Substitutions in a minibinder for an Oikopleura dioica lipocalin-family protein

The target is a lipocalin/cytosolic fatty-acid binding domain-containing protein from Oikopleura dioica.

Target sequence: MVPKEIQNLAATWKQTGQENIDKQLEAAGLGWAKRKIAVNLSTTVTFSFPDDDTFYVDFVTKVMSKKEKFSISKVTKHKNFLDEDVESELFVEDGHLVMVTKGGSPGEIRTVRIVEGDKLTIKTTVVKKNVTGIRTFERQK

Starting binder sequence: EKIELTKDEVARILVEVARREYGEDDEEFTNLIRSLVPEGNEKQLLDLMTYVLGGRFDPRKYRIR

Predicted complex (target, then binder):
Amino acid sequence: MVPKEIQNLAATWKQTGQENIDKQLEAAGLGWAKRKIAVNLSTTVTFSFPDDDTFYVDFVTKVMSKKEKFSISKVTKHKNFLDEDVESELFVEDGHLVMVTKGGSPGEIRTVRIVEGDKLTIKTTVVKKNVTGIRTFERQK
Amino acid sequence: EKIELTKDEVARILVEVARREYGEDDEEFTNLIRSLVPEGNEKQLLDLMTYVLGGRFDPRKYRIR
């Protein structure tokens, strides 16, 4: 069963704001082009739990989409946005879904997804450089 | 021999691709392209074209002036 604390992530969310994303993406190793696209185009993300062990992420902008599937209980092997082999593990911390991604060139990436009513905050940290980017979203109907 | 593109040609190509893929009058992407392309150097613009056009674009065949 999906932990009750994170079930409210299941929605479509439209980005309303951001802070420090260019520097966080630079710290994560993205080149100029990907950073400028990511910072300047509207983002929509959809989360779902299709079964008791699966967290599904559907990320969409005008120029790209990416669908990812993560195991809630097990380490997931996948590709990061630099097309490197990485591993991600999910857990709940302080009532929020945390993802830790390891194995890529930027080192450990920590992503915290915080829901407060109809507001979602996603904080992404490049741990070794201590650089955090923040995106905020509004729940869509 | 490499195919030479001006920055204006780069912008037109990227805008046309966006119109084909996402519909006409996409002001968000068009405005972004028109603001970014003049600021980019050759490597940055080739990377931008690779990112937007994907496998349809081979940056090794082009130079940008």
């Amino acid at each position: 069963m999906v932990p009750k604390e994170i079930q409210n992530l299941a929605a479509t969310w439209k980005q309303t704001g951001q802070e420090n994303i260019d520097k966080q993406l630079e710290a994560a190793g993205l080149g100029w082009a990907k950073r400028k696209i990511a910072v300047n185009l509207s983002t929509t993300v959809t989360f779902s739990f299709p079964d008791d062990d699966t967290f599904y992420v559907d990320f969409v902008t005008k120029v790209m989409s990416k669908k990812e599937k993560f195991s809630i209980s097990k380490v997931t092997k996948h590709k990061n946005f630099l097309d490197e082999d990485v591993e991600s593990e999910l857990f709940v911390e302080d009532g929020h879904l945390v993802m830790v991604t390891k194995g890529g060139s930027p080192g450990e990436i920590r992503t915290v997804r915080i829901v407060e009513g109809d507001k979602l905050t996603i904080k992404t940290t490049v741990v070794k450089k201590n650089v955090t980017g923040i995106r905020t979203f509004e729940r869509q109907k | 021999e490499k195919i030479e593109l001006t920055k204006d040609e780069v912008a037109r190509i990227l805008v046309e691709v966006a119109r084909r893929e996402y519909g006409e009058d996409d002001e968000e992407f068009t405005n972004l392209i028109r603001s970014l392309v003049p600021e980019g150097n050759e490597k940055q613009l080739l990377d931008l074209m690779t990112y937007v056009l994907g496998g349809r674009f081979d940056p090794r065949k082009y130079r940008i002036r």

All structures and binding outcomes here are computed predictions, not measurements.

The first variant changes the binder from F to Y at position 29 and from L to F at position 36, both in helix 2. F29 rests against target L41 and V63, and L36 against target W32 and K36. With these substitutions, the predicted hold on the target loosens relative to the parent, meaning the best design so far, here the starting sequence. No reliable bound arrangement emerges. Both side chains grow, so crowding is plausible, but the pair does not show which is responsible.

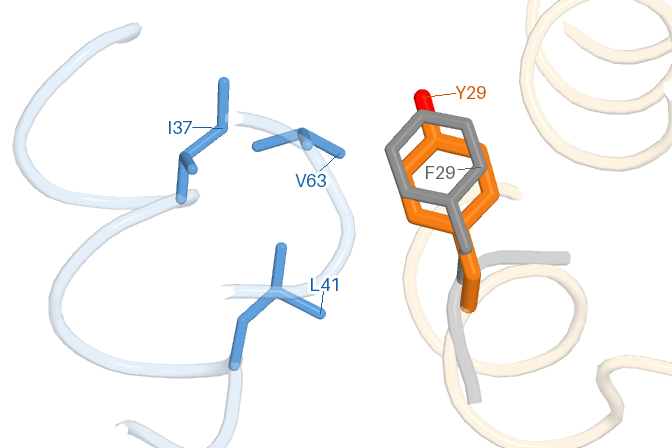
F to Y at position 29 near target I37, L41 and V63, with the old side chain in gray, the new one in orange and target residues in blue, as in all close-ups. The close-ups each come from a single predicted structure, whose polar contacts are dashed; the text follows the consensus of the predictions, so the two can differ.

The next substitution is E to R at position 28, in helix 2. E28 lies against target L41 and hydrogen bonds to target S42, including its backbone. The binder's predicted affinity falls, and its placement becomes uncertain. Arginine is longer, oppositely charged and unable to accept hydrogen bonds through its side chain, so it probably cannot reproduce the link to S42.

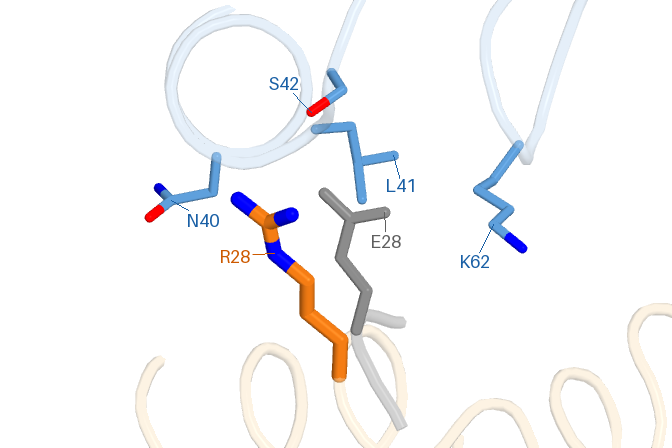
E to R at position 28, with target N40, L41, S42 and K62.

In helix 3, a variant combines L to V at position 48 with Y to R at position 51. L48 contacts target W32, A33 and I37, while Y51 covers target K34, I37 and M64. The predicted effect on binding, judged against the parent, is a reduction, with no dependable model of the complex. Valine shortens the reach toward a nonpolar patch, and arginine brings positive charge near target K34. Either could account for the loss.

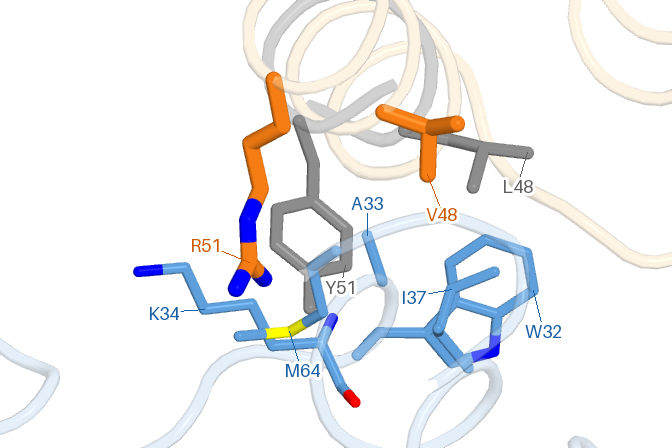
L to V at position 48 and Y to R at position 51, laid onto the parent's pose beside target W32, A33, K34, I37 and M64.

Another variant pairs F to I at position 29 with Q to Y at position 44. F29 touches target L41 and V63, and Q44, in helix 3, touches target W32. Provided both substitutions are present, the hold is expected to loosen. The binder finds no convincing position. Isoleucine may fill the space less well than a ring, or tyrosine may be too large beside W32.

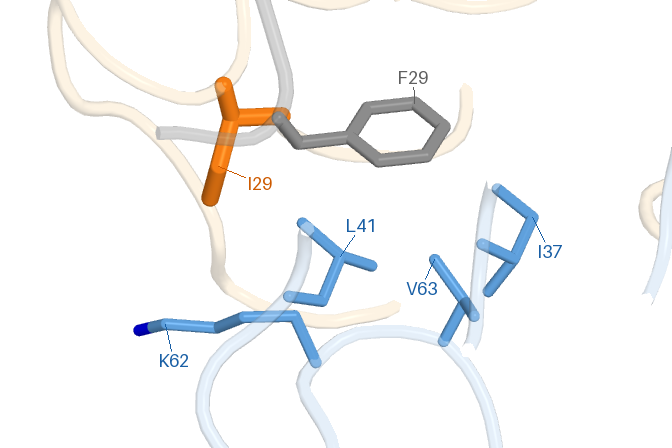
F to I at position 29, laid onto the parent's pose beside target I37, L41, K62 and V63.

Next come Y to A at position 22, in helix 1, and E to H at position 28. Y22 lies against target K62 and V63 and hydrogen bonds to their backbone, while E28 engages target L41 and S42. If the binder undergoes both changes, its complex is predicted to form about as readily as the parent's. A22 only grazes K62, H28 hydrogen bonds to the backbone of target N40, and binder L32 loses contact with target I37. The new bond may offset the losses, or the original contacts may be dispensable. The parent is retained.

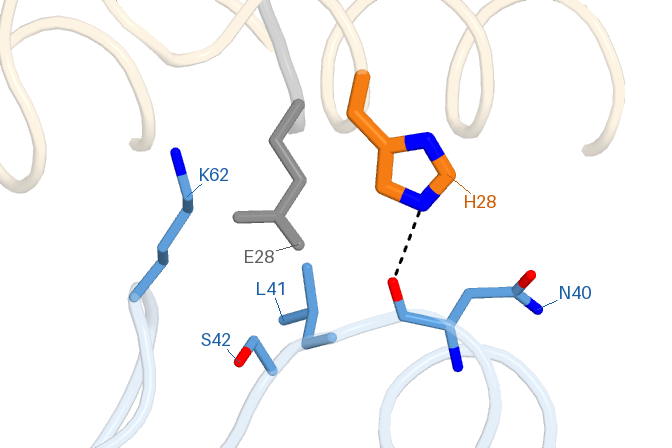
E to H at position 28, with target N40, L41, S42 and K62.

The substitution L to K at position 32 replaces a helix 2 residue that sits against target I37, N40 and L41. It renders the binder less sticky toward the target in the prediction, and no clear binding mode remains. A likely cause is the positive charge, placed against two hydrophobic residues and close to target K36.

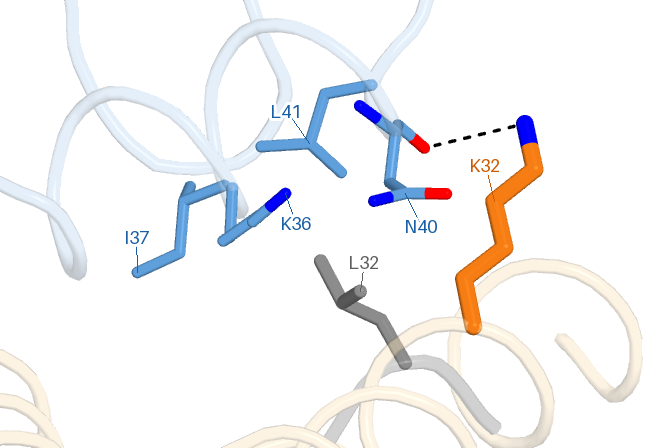
L to K at position 32, with target K36, I37, N40 and L41.

The following variant carries P in place of glutamate: E to P at position 28, removing the side chain that meets target L41 and S42. With proline here, the modelled hold loosens and the complex is poorly defined. Proline offers no side-chain hydrogen bond, unlike glutamate or histidine, and it may also disturb helix 2.

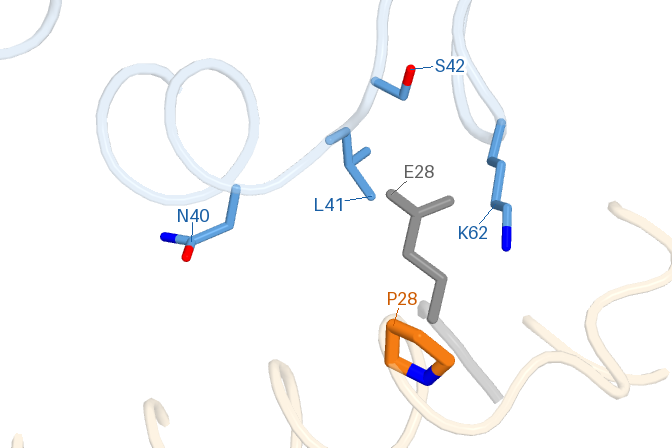
E to P at position 28, with target N40, L41, S42 and K62.

L to F at position 36 now appears alone, replacing the leucine that contacts target W32 and K36. Through this change, predicted affinity falls, again without a trustworthy placement. The ring probably fits poorly in the space leucine occupies. This substitution could be enough to explain the first variant, which leaves the role of Y29 there unresolved.

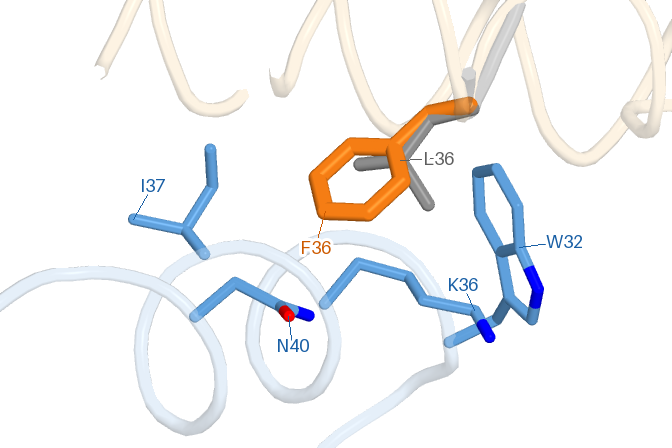
L to F at position 36, with target W32, K36, I37 and N40.

A further variant joins E to S at position 28 with G to V at position 40. E28 contacts target L41 and S42, whereas G40, in the binder loop after helix 2, only brushes target W32. The computed effect is a reduction in binding, with the bound arrangement left in doubt. Serine may be too short to reach a hydrogen-bond partner, and valine may strain a loop that relies on glycine's flexibility.

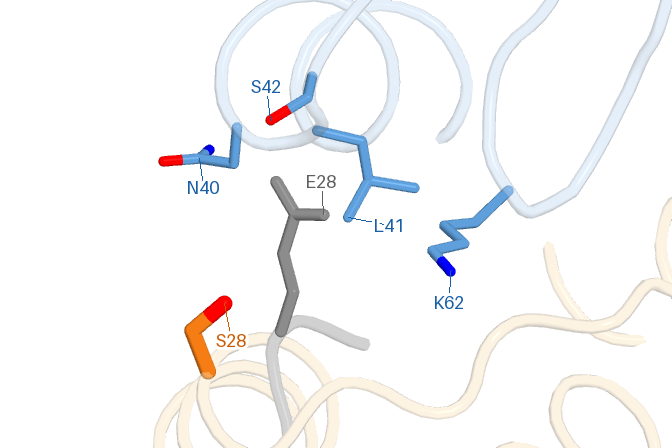
E to S at position 28, laid onto the parent's pose beside target N40, L41, S42 and K62.

The next pair is Y to F at position 22 and D to Y at position 47. Y22 bonds to the backbone of target K62 and V63, and D47, in helix 3, makes only marginal contact with target A33. When both are substituted, the hold is predicted to loosen, and no credible pose results. Because the variant with A22 also lacks the hydroxyl yet matches the parent, the bulky Y47 is the likelier cause, though it is not tested alone.

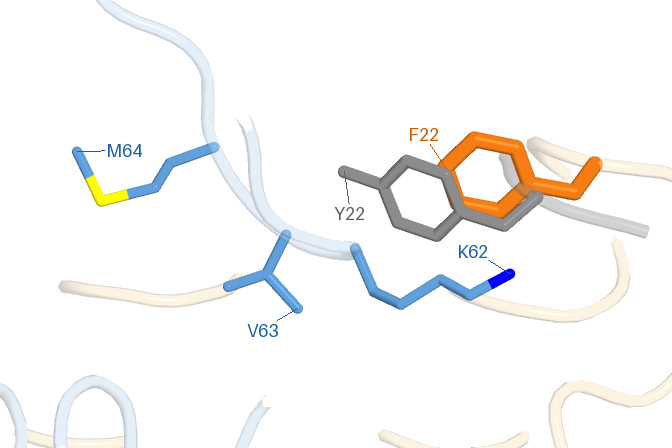
Y to F at position 22, laid onto the parent's pose beside target K62, V63 and M64.

Another variant combines L to Y at position 32 with Q to H at position 44. L32 touches target I37, N40 and L41, and Q44 touches target W32. If the binder takes both, the complex is predicted to form more readily, and this variant becomes the parent. Y32 lies against target K36 and N40 and hydrogen bonds to the K36 backbone, while H44 stays against W32. Binder F29 gains contact with target K62, although Y22 loses its bond to the K62 backbone and E28 loses its contacts with L41 and the S42 backbone. The gain could come from the new hydrogen bond or from the histidine ring meeting tryptophan, so neither substitution can take the credit alone.

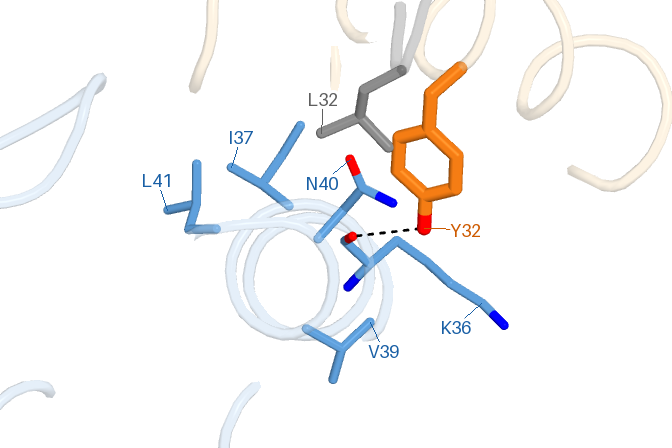
L to Y at position 32, with target K36, I37, V39, N40 and L41.

On this parent, F to Y at position 29 is made by itself. F29 now contacts target L41, K62 and V63. The substitution renders the binder far less sticky in the prediction, with no settled position on the target. The only addition is a hydroxyl, which suggests that this parent's packing has no room or polar partner for it.

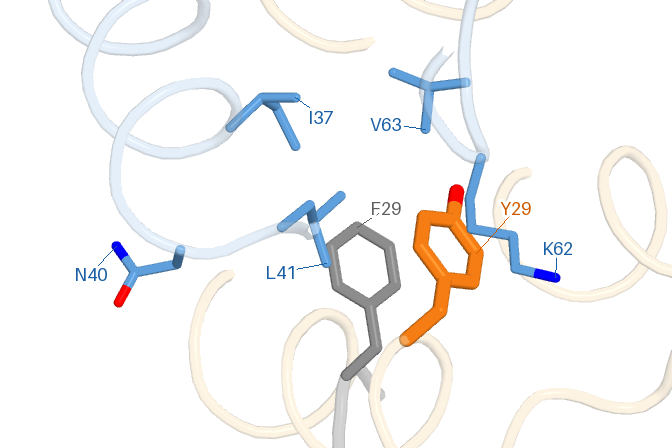
F to Y at position 29, with target I37, N40, L41, K62 and V63.

The next variant has L to Y at position 36 and G to F at position 40. In the parent, L36 rests on target K36, and G40 scarcely reaches target W32. With the two aromatic residues, the predicted hold loosens sharply and the docking is unreliable. The result agrees with the earlier loss from a ring at position 36, although replacing the loop glycine may also contribute.

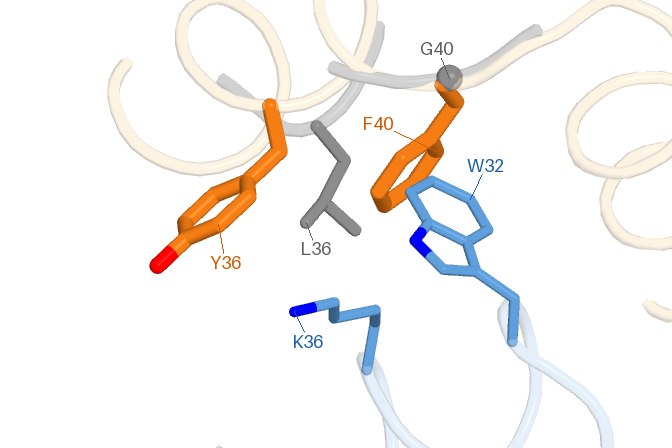
L to Y at position 36 and G to F at position 40, laid onto the parent's pose beside target W32 and K36.

Y to V at position 32 removes the ring that contacts target K36 and N40, along with its hydrogen bond to the K36 backbone. Through this single change, predicted affinity rises greatly, and the variant, still carrying H44, becomes the parent. V32 touches only N40. Binder E28 regains its contact with target L41 and bonds to S42 and its backbone, while F29 lets go of target K62 and L48 of target I37. A small, uncharged side chain probably lets helix 2 settle more favorably against the target, and the tyrosine's hydrogen bond appears unnecessary.

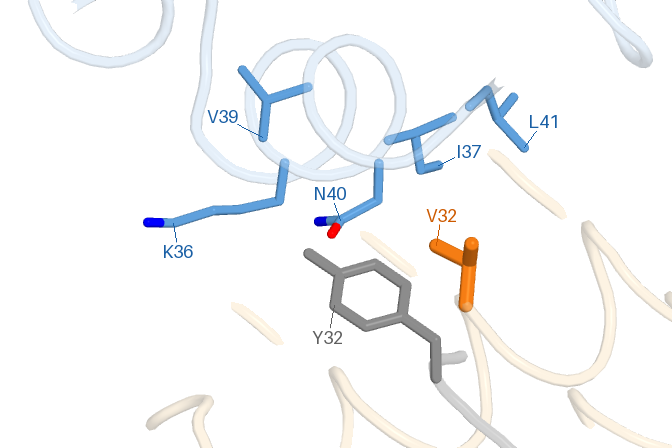
Y to V at position 32, with target K36, I37, V39, N40 and L41.

The substitution L to I at position 36 alters the branching of a side chain that lies against target W32 and K36. Its predicted effect, judged against the parent, is a large reduction in binding. I36 keeps both contacts. Binder V32 and L45 even gain contacts with target L41 and W32, respectively, and binder E39 forms a salt bridge with target K36. However, binder D47 loses its hydrogen bonds to the backbone of target W32 and A33, and its packing against A33. Branching nearer the backbone may shift the binder enough to break these bonds, which the added contacts do not seem to replace.

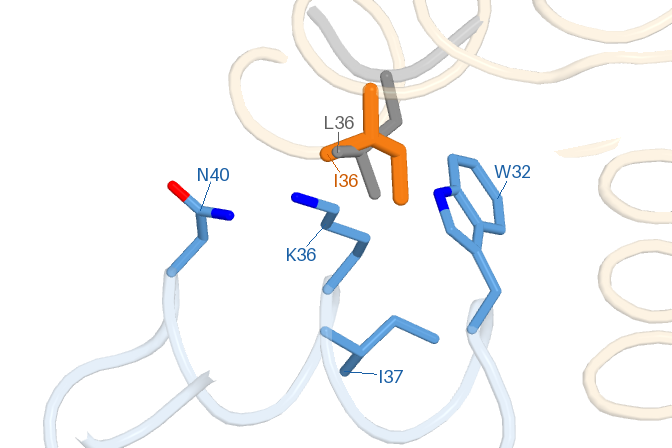
L to I at position 36, with target W32, K36, I37 and N40.

F to Y at position 29 is next combined with I to L at position 33. F29 sits against target I37, L41 and V63, while binder I33, also in helix 2, has no consistent target contact. Provided both substitutions are present, the hold is expected to stay about the same, and the parent is kept. Y29 preserves all three contacts, and L33 grazes I37. Binder D26 and L48 gain packing against target K62 and I37, respectively. Binder L36 loses target W32, and D47 loses its W32 bond and its packing on A33 but keeps its bond to the A33 backbone. Tyrosine at position 29 therefore seems to depend on its surroundings: V32, L33 or both may make room for it.

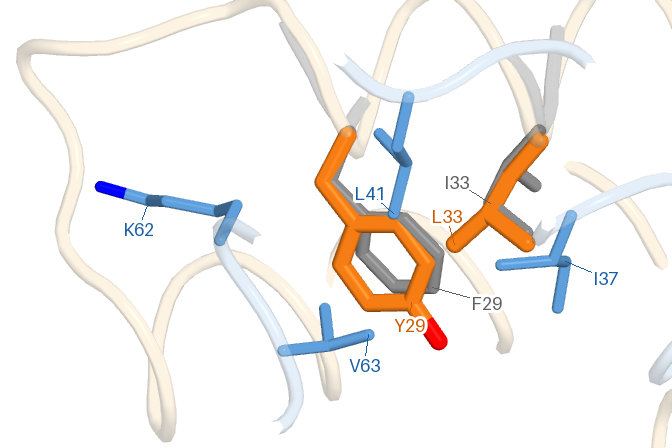
F to Y at position 29 and I to L at position 33, with target I37, L41, K62 and V63.

Another variant makes D to N at position 26 and T to E at position 30. D26, in the loop before helix 2, forms a salt bridge with target K62, and T30 has no lasting target contact. If the binder undergoes both substitutions, the complex is predicted to form far less readily. N26 only skims target K62 and V63, E30 makes no stable contact, and binder D47 again loses its hold on target W32 and A33. Losing the salt bridge is a plausible cause, but E30 is not ruled out, and the local contacts do not explain the distant change at D47.

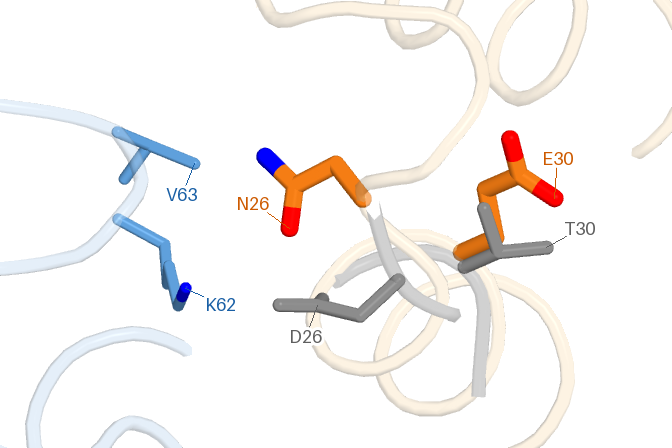
D to N at position 26 and T to E at position 30, with target K62 and V63.

The best design overall differs from the start by L to V at position 32 and Q to H at position 44. It is predicted to bind far better, with a confidently modelled interface.

Final binder sequence: EKIELTKDEVARILVEVARREYGEDDEEFTNVIRSLVPEGNEKHLLDLMTYVLGGRFDPRKYRIR

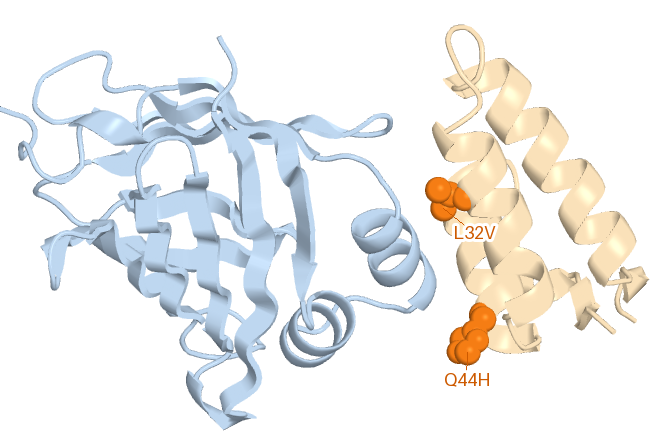
The whole final complex, with the target in pale blue, the binder in pale orange and the side chains that differ from the start as orange spheres.

The predictions favor a binder that covers the target's helical stretch from W32 to N40, and loop residues L41 and V63, with closely fitted, mostly nonpolar side chains. At binder position 32, facing target N40, small valine does much better than tyrosine, and lysine is disfavored. Position 36 prefers leucine against target W32 and K36, with both phenylalanine and isoleucine lowering predicted binding. Position 29 is best kept as phenylalanine against target I37, L41 and V63, since tyrosine is tolerated in only one setting. Binder L48 and Y51 complete the cover over target W32, A33, K34 and I37, and are worth keeping, although they are only tested together.

Around this core, the predictions favor polar contacts at both ends. At one end, binder D26 pairs with target K62 and E28 bonds to target S42. Arginine and proline at position 28 are disfavored, while histidine is tolerated alongside A22, which suggests that the contact of Y22 with target V63 is less critical. At the other end, binder H44 packs against and hydrogen bonds to target W32, and D47 bonds to the backbone of target W32 and A33. Both variants that lose the two D47 bonds have much weaker predicted binding, so these bonds appear more valuable than extra contacts elsewhere. Bulky replacements at binder G40 or D47 occur only in disfavored pairs and are best treated with caution.